# Reading a nanobody interface on Holo

The target is Holo, a protein from Actinomycetes, possibly represented here by a single domain. Its site combines a largely hydrophobic helical surface with a neighbouring loop.

Target sequence: MAIEDGWREVEAWIIDQQDTDSRRAELEPDLDLFETGILTSLQVVELHVVIERAGGQKVDRMQIEPDNFRSLEAIQRKFFPGLLPQASQ

Starting nanobody: EVQLVESGGGLVQPGGSLRLSCTTSTSLSSISLMGWYRQAPGKQRELVASIFPSGLTMYADSMKGRFTISRDNARNTVFLEMNNLTTEDTAVYYCNAYGVDEDWEIFEYWGQGTQVTVSS

Predicted starting complex, target first:
Amino acid sequence: MAIEDGWREVEAWIIDQQDTDSRRAELEPDLDLFETGILTSLQVVELHVVIERAGGQKVDRMQIEPDNFRSLEAIQRKFFPGLLPQASQ
Amino acid sequence: EVQLVESGGGLVQPGGSLRLSCTTSTSLSSISLMGWYRQAPGKQRELVASIFPSGLTMYADSMKGRFTISRDNARNTVFLEMNNLTTEDTAVYYCNAYGVDEDWEIFEYWGQGTQVTVSS
């Protein structure tokens, strides 16, 4: 799986955690996922597995740091560090 | 504090089937990951299967296709259905509850274990 495809899979999973009543089709990269209630500490354990299966950088599961999951930008930077926006994107 | 009670172990012939149960003292929906582990004599404890509140499951490679983990939220119970058992599956099977609470504190609890013996 290409790294960008894996990132898109993770992003889609996060978007799917939203309630259907107020679901956003896209999330701002710096949106706080915990303050908005999109993610909780309960969901972060599963998200870690989703990231690993999508080809993201592996991290020790016993060291779950909330700041690494606080936003799409934080998750991408921590677990997919080689991705950069393309000029034509 | 989460208490875990396993049941359903016993003696079974090779090729047979067995269903283990693990009942929790709290709602399964508040536990990040439920799992079954096993330990054979002289060996390290190893993961067998895990299940998330979402229903997403994980299995150790050696268990795929033979074992099924499932959950019943109404009864606060997680099951391990084991099929086509061999003598190599003989072990004590432990239920495990793992999670991260609202204060971002990791918790982990274990049951006392239930013996599975596969012997002709």
């Amino acid at each position: 799986m290409a790294i960008e495809d894996g990132w898109r899979e993770v992003e889609a999973w996060i978007i799917d955690q939203q309630d259907t009543d107020s679901r956003r089709a896209e999330l701002e990269p710096d949106l706080d996922l915990f303050e908005t209630g999109i993610l909780t500490s309960l969901q972060v354990v599963e998200l870690h597995v989703v990231i690993e299966r999508a080809g993201g950088q592996k991290v020790d599961r016993m060291q779950i740091e909330p700041d690494n999951f606080r936003s799409l930008e934080a998750i991408q930077r921590k677990f997919f560090p080689g991705l950069l926006p393309q000029a034509s994107q | 504090e989460v208490q875990l009670v396993e049941s359903g172990g016993g003696l079974v012939q090779p090729g047979g089937s067995l269903r283990l149960s693990c009942t929790t003292s709290t709602s399964l929906s508040s536990i990040s990951l439920m799992g079954w582990y096993r330990q054979a004599p002289g060996k390290q404890r190893e993961l067998v299967a895990s299940i998330f509140p979402s229903g997403l499951t994980m299995y150790a490679d050696s268990m795929k296709g033979r074992f099924t983990i499932s959950r019943d939220n109404a009864r606060n119970t997680v099951f391990l259905e084991m099929n086509n058992l061999t003598t190599e599956d003989t072990a004590v099977y432990y239920c495990n509850a793992y999670g991260v609470d609202e204060d971002w504190e990791i918790f982990e609890y274990w049951g006392q274990g239930t013996q599975v013996t596969v012997s002709s």

All structures here are models, so every effect on binding is predicted rather than measured. Numbering runs sequentially along each chain, without an antibody scheme. Each step changes the nanobody and is compared with the parent, the best design up to that point.

## CDR contacts along target Ser41 to Val49

What is the verdict on Ser29Val with Val100His? Strongly detrimental, by prediction. In the parent, CDR1 Ser29 grazes target Leu42, while CDR3 Val100 rests against target Ser41 and hydrogen-bonds to it through the backbone. A larger, more polar histidine may fit poorly there, but the variant has no reliable pose to confirm this.

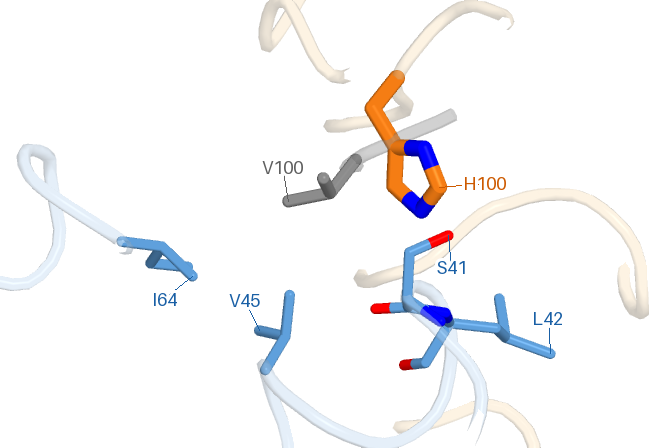
Val100His, laid onto the parent's pose near target Ser41, Leu42, Val45 and Ile64, with the old side chain gray, the new orange and target residues blue. Only one of the repeated predictions is pictured each time, with dashes for its possible hydrogen bonds; only those that persist from model to model count as bonds in the text.

How would you judge Ile31Thr with Phe52Trp? Very unfavourable; predicted binding falls sharply. CDR1 Ile31 only brushes target Leu42, whereas CDR2 Phe52 lies across target Val45, Glu46 and Val49. Tryptophan could be too bulky for that spot, though the variant's placement is too uncertain to tell.

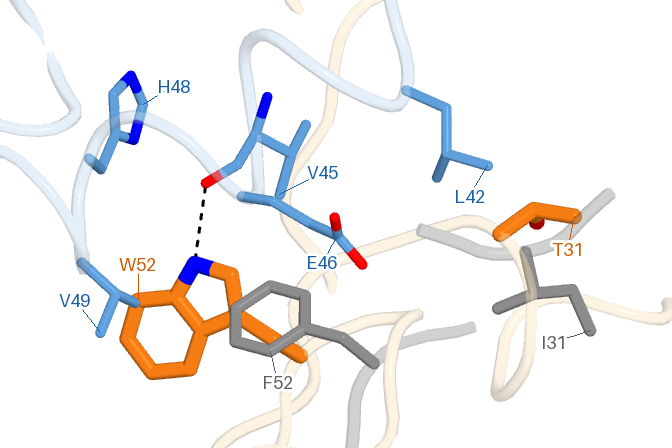
Phe52Trp and Ile31Thr with target Leu42, Val45, Glu46, His48 and Val49.

Is the Pro53Ile and Ser54Asn variant expected to bind more tightly than the parent? No; it is weaker. In CDR2, Asn54 keeps serine's hydrogen bond to target Glu46, but Ile53 lacks even proline's light touch on target Leu42, and binder Leu56 leaves Glu46. New CDR3 contacts with target Met62, Gln63 and Ile64 apparently do not compensate.

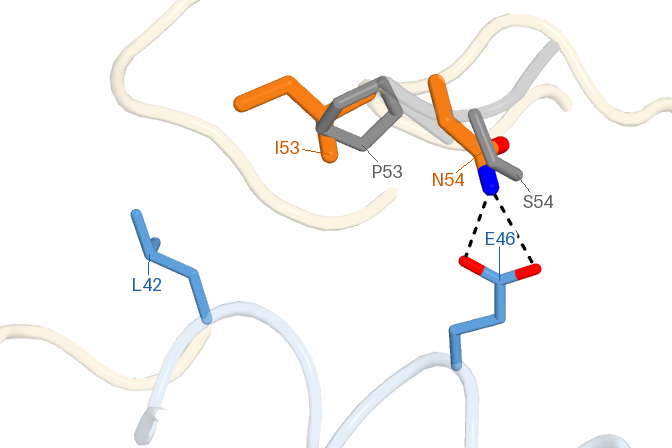
Ser54Asn and Pro53Ile with target Leu42 and Glu46.

In what direction, if any, would Ser29Asn with Glu102Asp move binding? In the model, it stays put. Before and after, CDR1 position 29 only skims target Leu42, and CDR3 position 102 only skims target Ser41. Conservative polar swaps seem tolerated at these margins, although binder Tyr98 loses contact with target Met62.

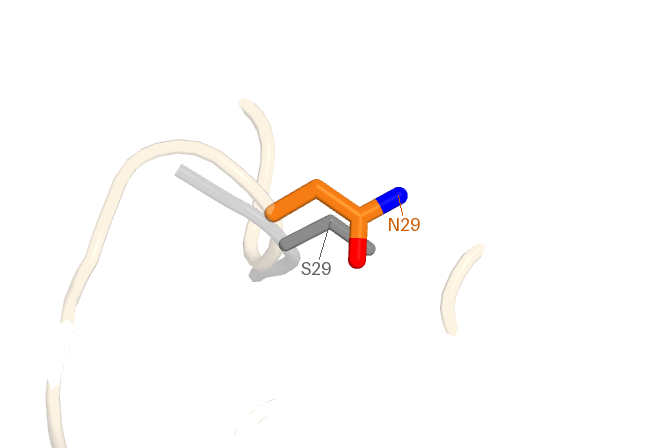
Ser29Asn, with no target residue near enough to draw.

What does Ile31His with Ser32Pro do to binding? It weakens predicted binding. In CDR1, His31 gives up isoleucine's faint contact with target Leu42, and Pro32 meets Leu42 where serine met target Val45. Binder Val100 reaches target Ile64 but loses its backbone hydrogen bond to Ser41, and binder Tyr98 leaves target Met62. These CDR3 losses may explain the drop, which cannot be assigned to either change alone.

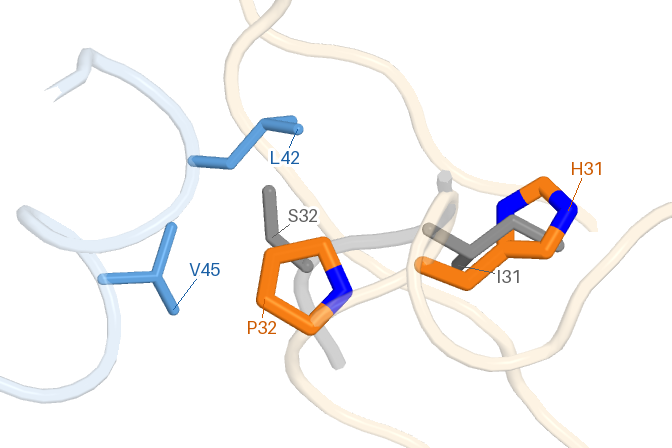
Ser32Pro and Ile31His with target Leu42 and Val45.

## The helical face and the Arg61 loop of the target

What is the verdict on Leu56Trp with Tyr98Phe? Beneficial, by prediction. CDR2 Leu56 touches only target Glu46, while tryptophan's broad ring covers Glu46, Val49, Val50 and Arg53. In CDR3, Phe98 gives up tyrosine's hydrogen bond to the target Arg61 backbone, keeps Val45 and Met62, and adds packing against Arg61 and Ile64.

Binder Glu108 also forms a salt bridge with Arg61, while binder Trp104 leaves Ile64. Wider burial of nonpolar surface plausibly drives the gain. Both changes carry forward into the new parent.

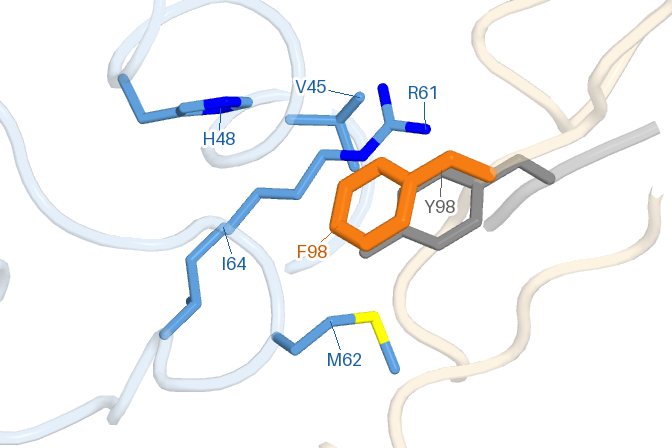
Tyr98Phe with target Val45, His48, Arg61, Met62 and Ile64.

How would you judge Phe98Tyr with Glu102Ser? Unfavourable; predicted binding goes down. Tyr98 keeps target Val45 and Arg61 but trades Met62 and Ile64 for His48, and binder Trp56 loses target Val49. Ser102, like the glutamate, hardly reaches target Ser41. This suggests that a ring without a hydroxyl better suits the nonpolar patch, though the second change prevents a clean comparison.

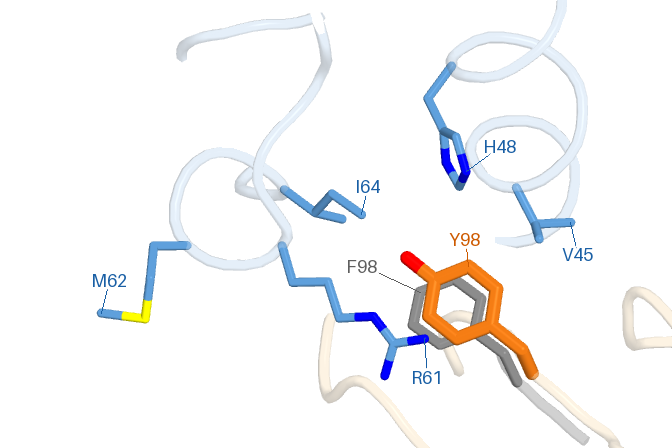
Phe98Tyr with target Val45, His48, Arg61, Met62 and Ile64.

Is the Leu33Pro and Phe52Leu variant expected to bind more tightly? No; it is much weaker. The pose shifts, with CDR1 position 33 spreading from target Val45 onto Glu46 and Val49, while Leu52 keeps those latter two but swaps Val45 for target Trp13. Binder Ser32 gains a hydrogen bond to Glu46 as Ser54 loses one, and binder Trp56 leaves Glu46 and Val49 for target Glu9. The rearrangement appears to undo the CDR2 fit.

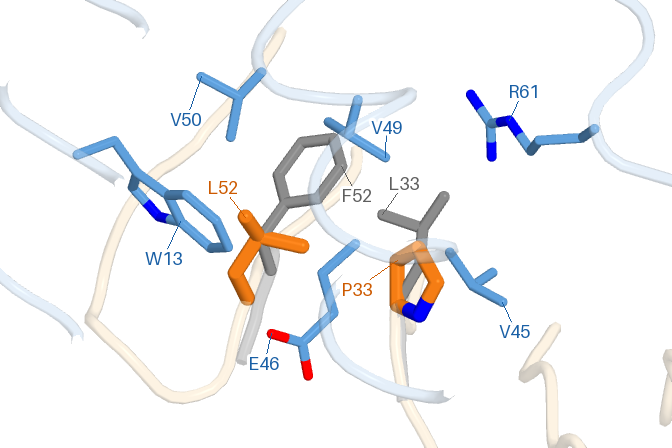
Phe52Leu and Leu33Pro, with the parent laid onto the new pose, beside target Trp13, Val45, Glu46, Val49, Val50 and Arg61.

Which way, if any, would Trp104Gly with Ile106Leu move binding? Neither; predicted binding is about level. In the parent's CDR3, Trp104 lies against target Phe34, Ser41, Val44 and Pro66, and Ile106 against Met62 and Ile64. The variant docks differently, with Gly104 grazing target Val49 and Arg53, and Leu106 grazing Leu42, Val45 and Glu46. These contacts do not explain the tie, which says little about Trp104's value in the original pose. The parent stays.

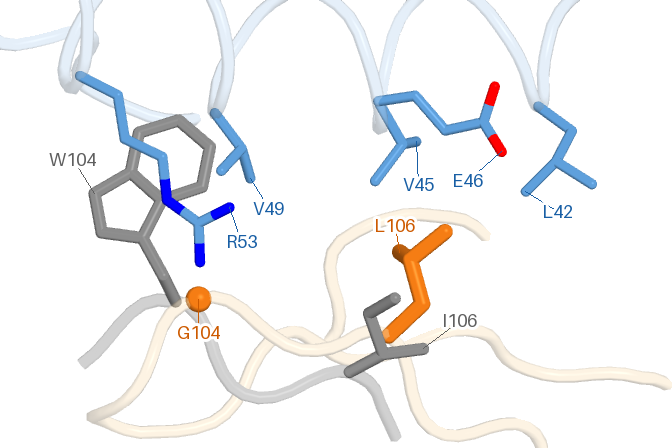
Trp104Gly and Ile106Leu, with the parent laid onto the new pose, beside target Leu42, Val45, Glu46, Val49 and Arg53.

What does Phe52Asp with Asn96Tyr do to binding? It greatly weakens predicted binding. Asp52 replaces the ring's packing with a negative charge near target Glu46, which probably repels it. CDR3 Tyr96 loses asparagine's hydrogen bond to target Arg61, and binder Trp56 leaves Glu46. Added contacts from binder Phe98 to target His48 and Trp104 to Ile64 seem small recompense.

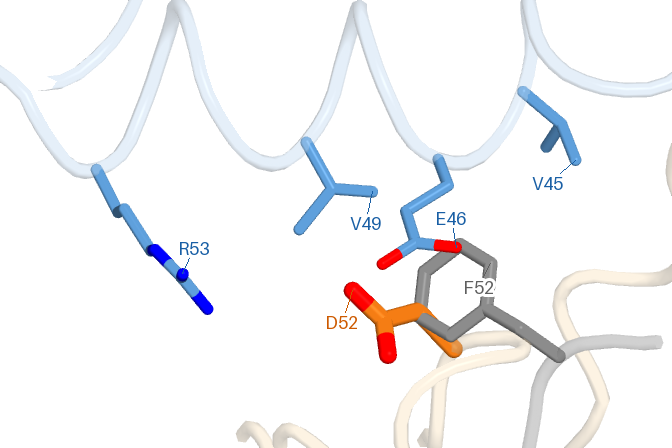
Phe52Asp with target Val45, Glu46, Val49 and Arg53.

## Around target Leu42 and Val45

What is the verdict on Ser32Pro with Pro53Val? Beneficial, by prediction. Ser32 has no stable target contact in this parent, but Pro32 settles against target Leu42 and Val45. Val53 turns proline's glancing contact with Leu42 into real packing. Compact nonpolar side chains appear to suit this hydrophobic edge. Pro32 fared worse earlier, with His31 and another parent, so context seems to matter. Both changes carry forward.

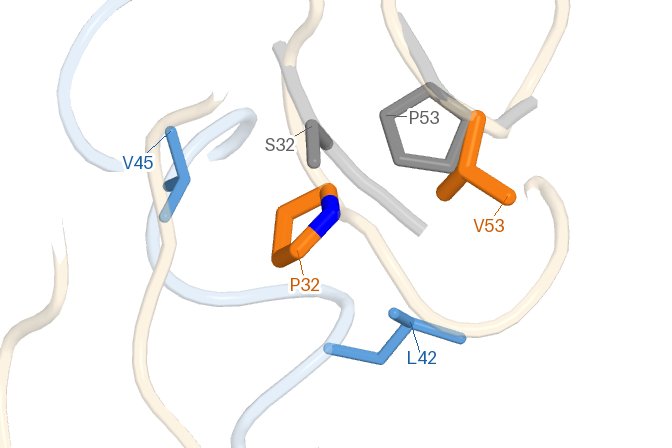
Ser32Pro and Pro53Val with target Leu42 and Val45.

How would you judge Ser30Val with Pro32Trp? Neutral; predicted binding is flat. The nanobody adopts another pose, moving CDR1 position 30 from a faint contact with target Leu42 to one with Arg61. Trp32 keeps target Val45 and exchanges Leu42 for His48, Arg61 and Ile64. The larger ring reaches more surface without an evident net benefit, and the parent stays.

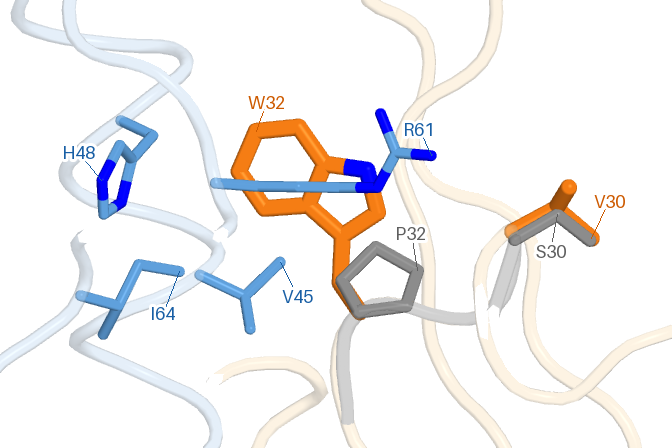
Pro32Trp and Ser30Val, with the parent laid onto the new pose, beside target Val45, His48, Arg61 and Ile64.

## Where CDR2 and CDR3 meet the target

Is the Ser54Val and Phe98Ile variant expected to bind more tightly? No; it is far weaker. Valine lacks the hydroxyl with which Ser54 can hydrogen-bond to target Glu46, and isoleucine lacks the flat ring that Phe98 lays against target Val45, Arg61 and Met62. Either loss could matter, but no trustworthy pose emerges.

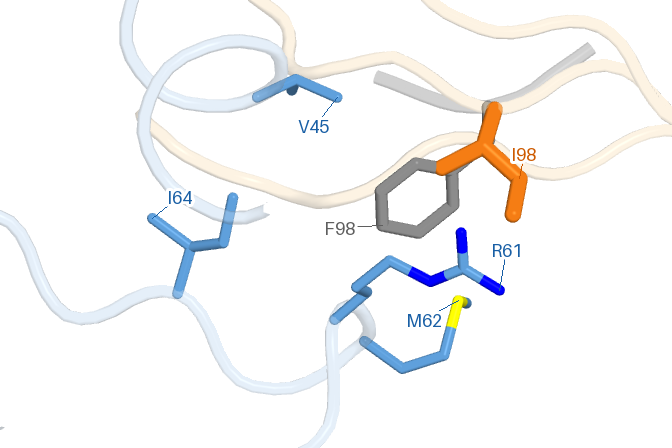
Phe98Ile with target Val45, Arg61, Met62 and Ile64.

In what direction, if any, would Phe52Tyr with Ile106Val move binding? Downward, in the model. Tyr52 retains phenylalanine's contacts with target Val45, Glu46 and Val49, so these reveal no penalty for the hydroxyl. The shorter Val106 keeps target Met62 but loses Gln63 and Ile64, making reduced reach along the loop a plausible cause.

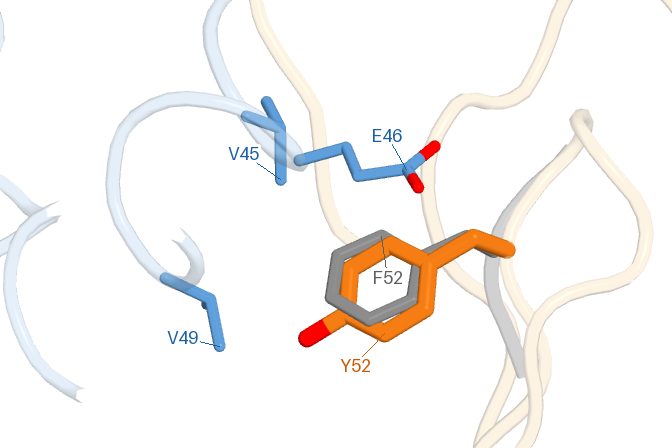
Phe52Tyr with target Val45, Glu46 and Val49.

What does Val53Ile with Asp101Thr do to binding? Nothing notable; predicted binding holds steady. CDR3 Thr101 keeps aspartate's hydrogen bond to target Ser41, as suits a bond made through the backbone. Ile53 loses valine's packing on target Leu42, perhaps offset by binder Phe98 gaining target Ile64. Neither change is kept.

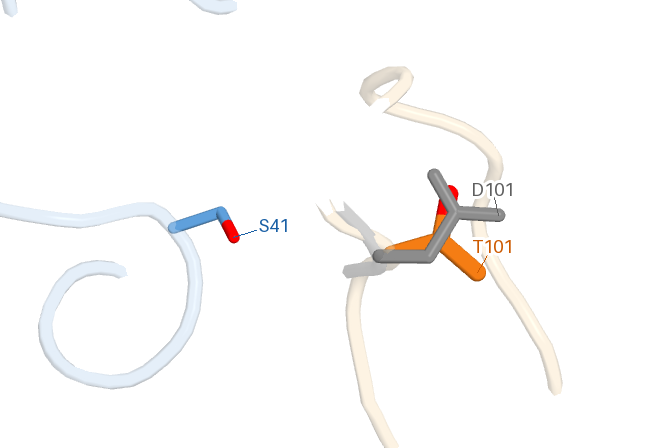
Asp101Thr with target Ser41.

What is the verdict on Phe52Met with Glu102Asp? Strongly detrimental, by prediction. Flexible Met52 holds target Val45 and Glu46 but misses Val49, while position 102 still scarcely touches target Ser41. Binder Phe98 trades target Met62 for Ile64, Val100 gains Val45, and Trp104 gains Glu65. Since Asp102 appeared in a neutral pair earlier, losing the ring is the likelier cause.

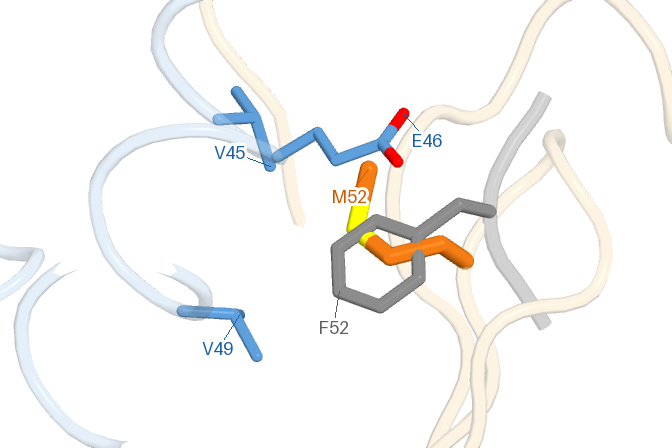
Phe52Met with target Val45, Glu46 and Val49.

## What this target wants

The best design carries Ser32Pro, Pro53Val, Leu56Trp and Tyr98Phe. It is predicted to bind far better than the starting nanobody, with moderate confidence in the modelled interface.

Final nanobody: EVQLVESGGGLVQPGGSLRLSCTTSTSLSSIPLMGWYRQAPGKQRELVASIFVSGWTMYADSMKGRFTISRDNARNTVFLEMNNLTTEDTAVYYCNAFGVDEDWEIFEYWGQGTQVTVSS

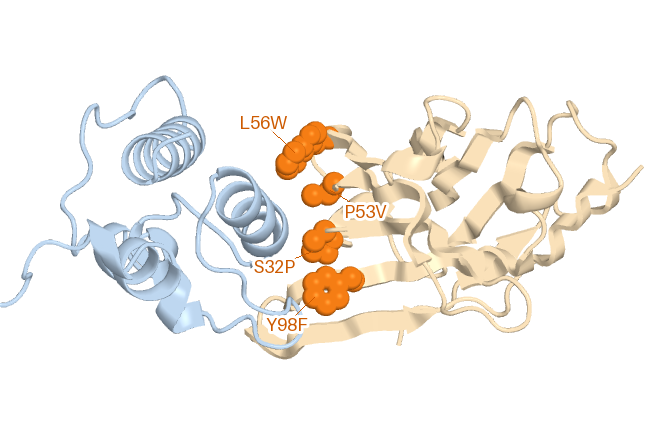
The whole final complex, with the target pale blue, the binder pale orange and side chains that differ from the start as orange spheres.

The predictions favor aromatic cover of the target's nonpolar surface: binder Phe52 over Val45, Glu46 and Val49, Trp56 extending to Val50 and Arg53, and Phe98 spanning Val45 and the Arg61–Met62 loop. Compact Pro32 and Val53 suit target Leu42, with binder Leu33 and Met58 adding packing on target Val45 and Val49, respectively. In this pose, binder Trp104 covers the patch around target Phe34, and Ile106 reaches along target Met62 to Ile64.

The favored polar links join binder Ser54 to target Glu46, the backbone of binder position 101 to target Ser41, and binder Glu108 to target Arg61. Binder positions 29, 101 and 102 appear to tolerate some polar alternatives.

The predictions argue against replacing Phe52, since every variant that does so fares worse, and especially against placing a negative charge beside target Glu46. They also discourage tyrosine or isoleucine at binder position 98, valine at 54 or 106, and histidine at 100. Because all changes come in pairs, each preference for a single position remains an inference.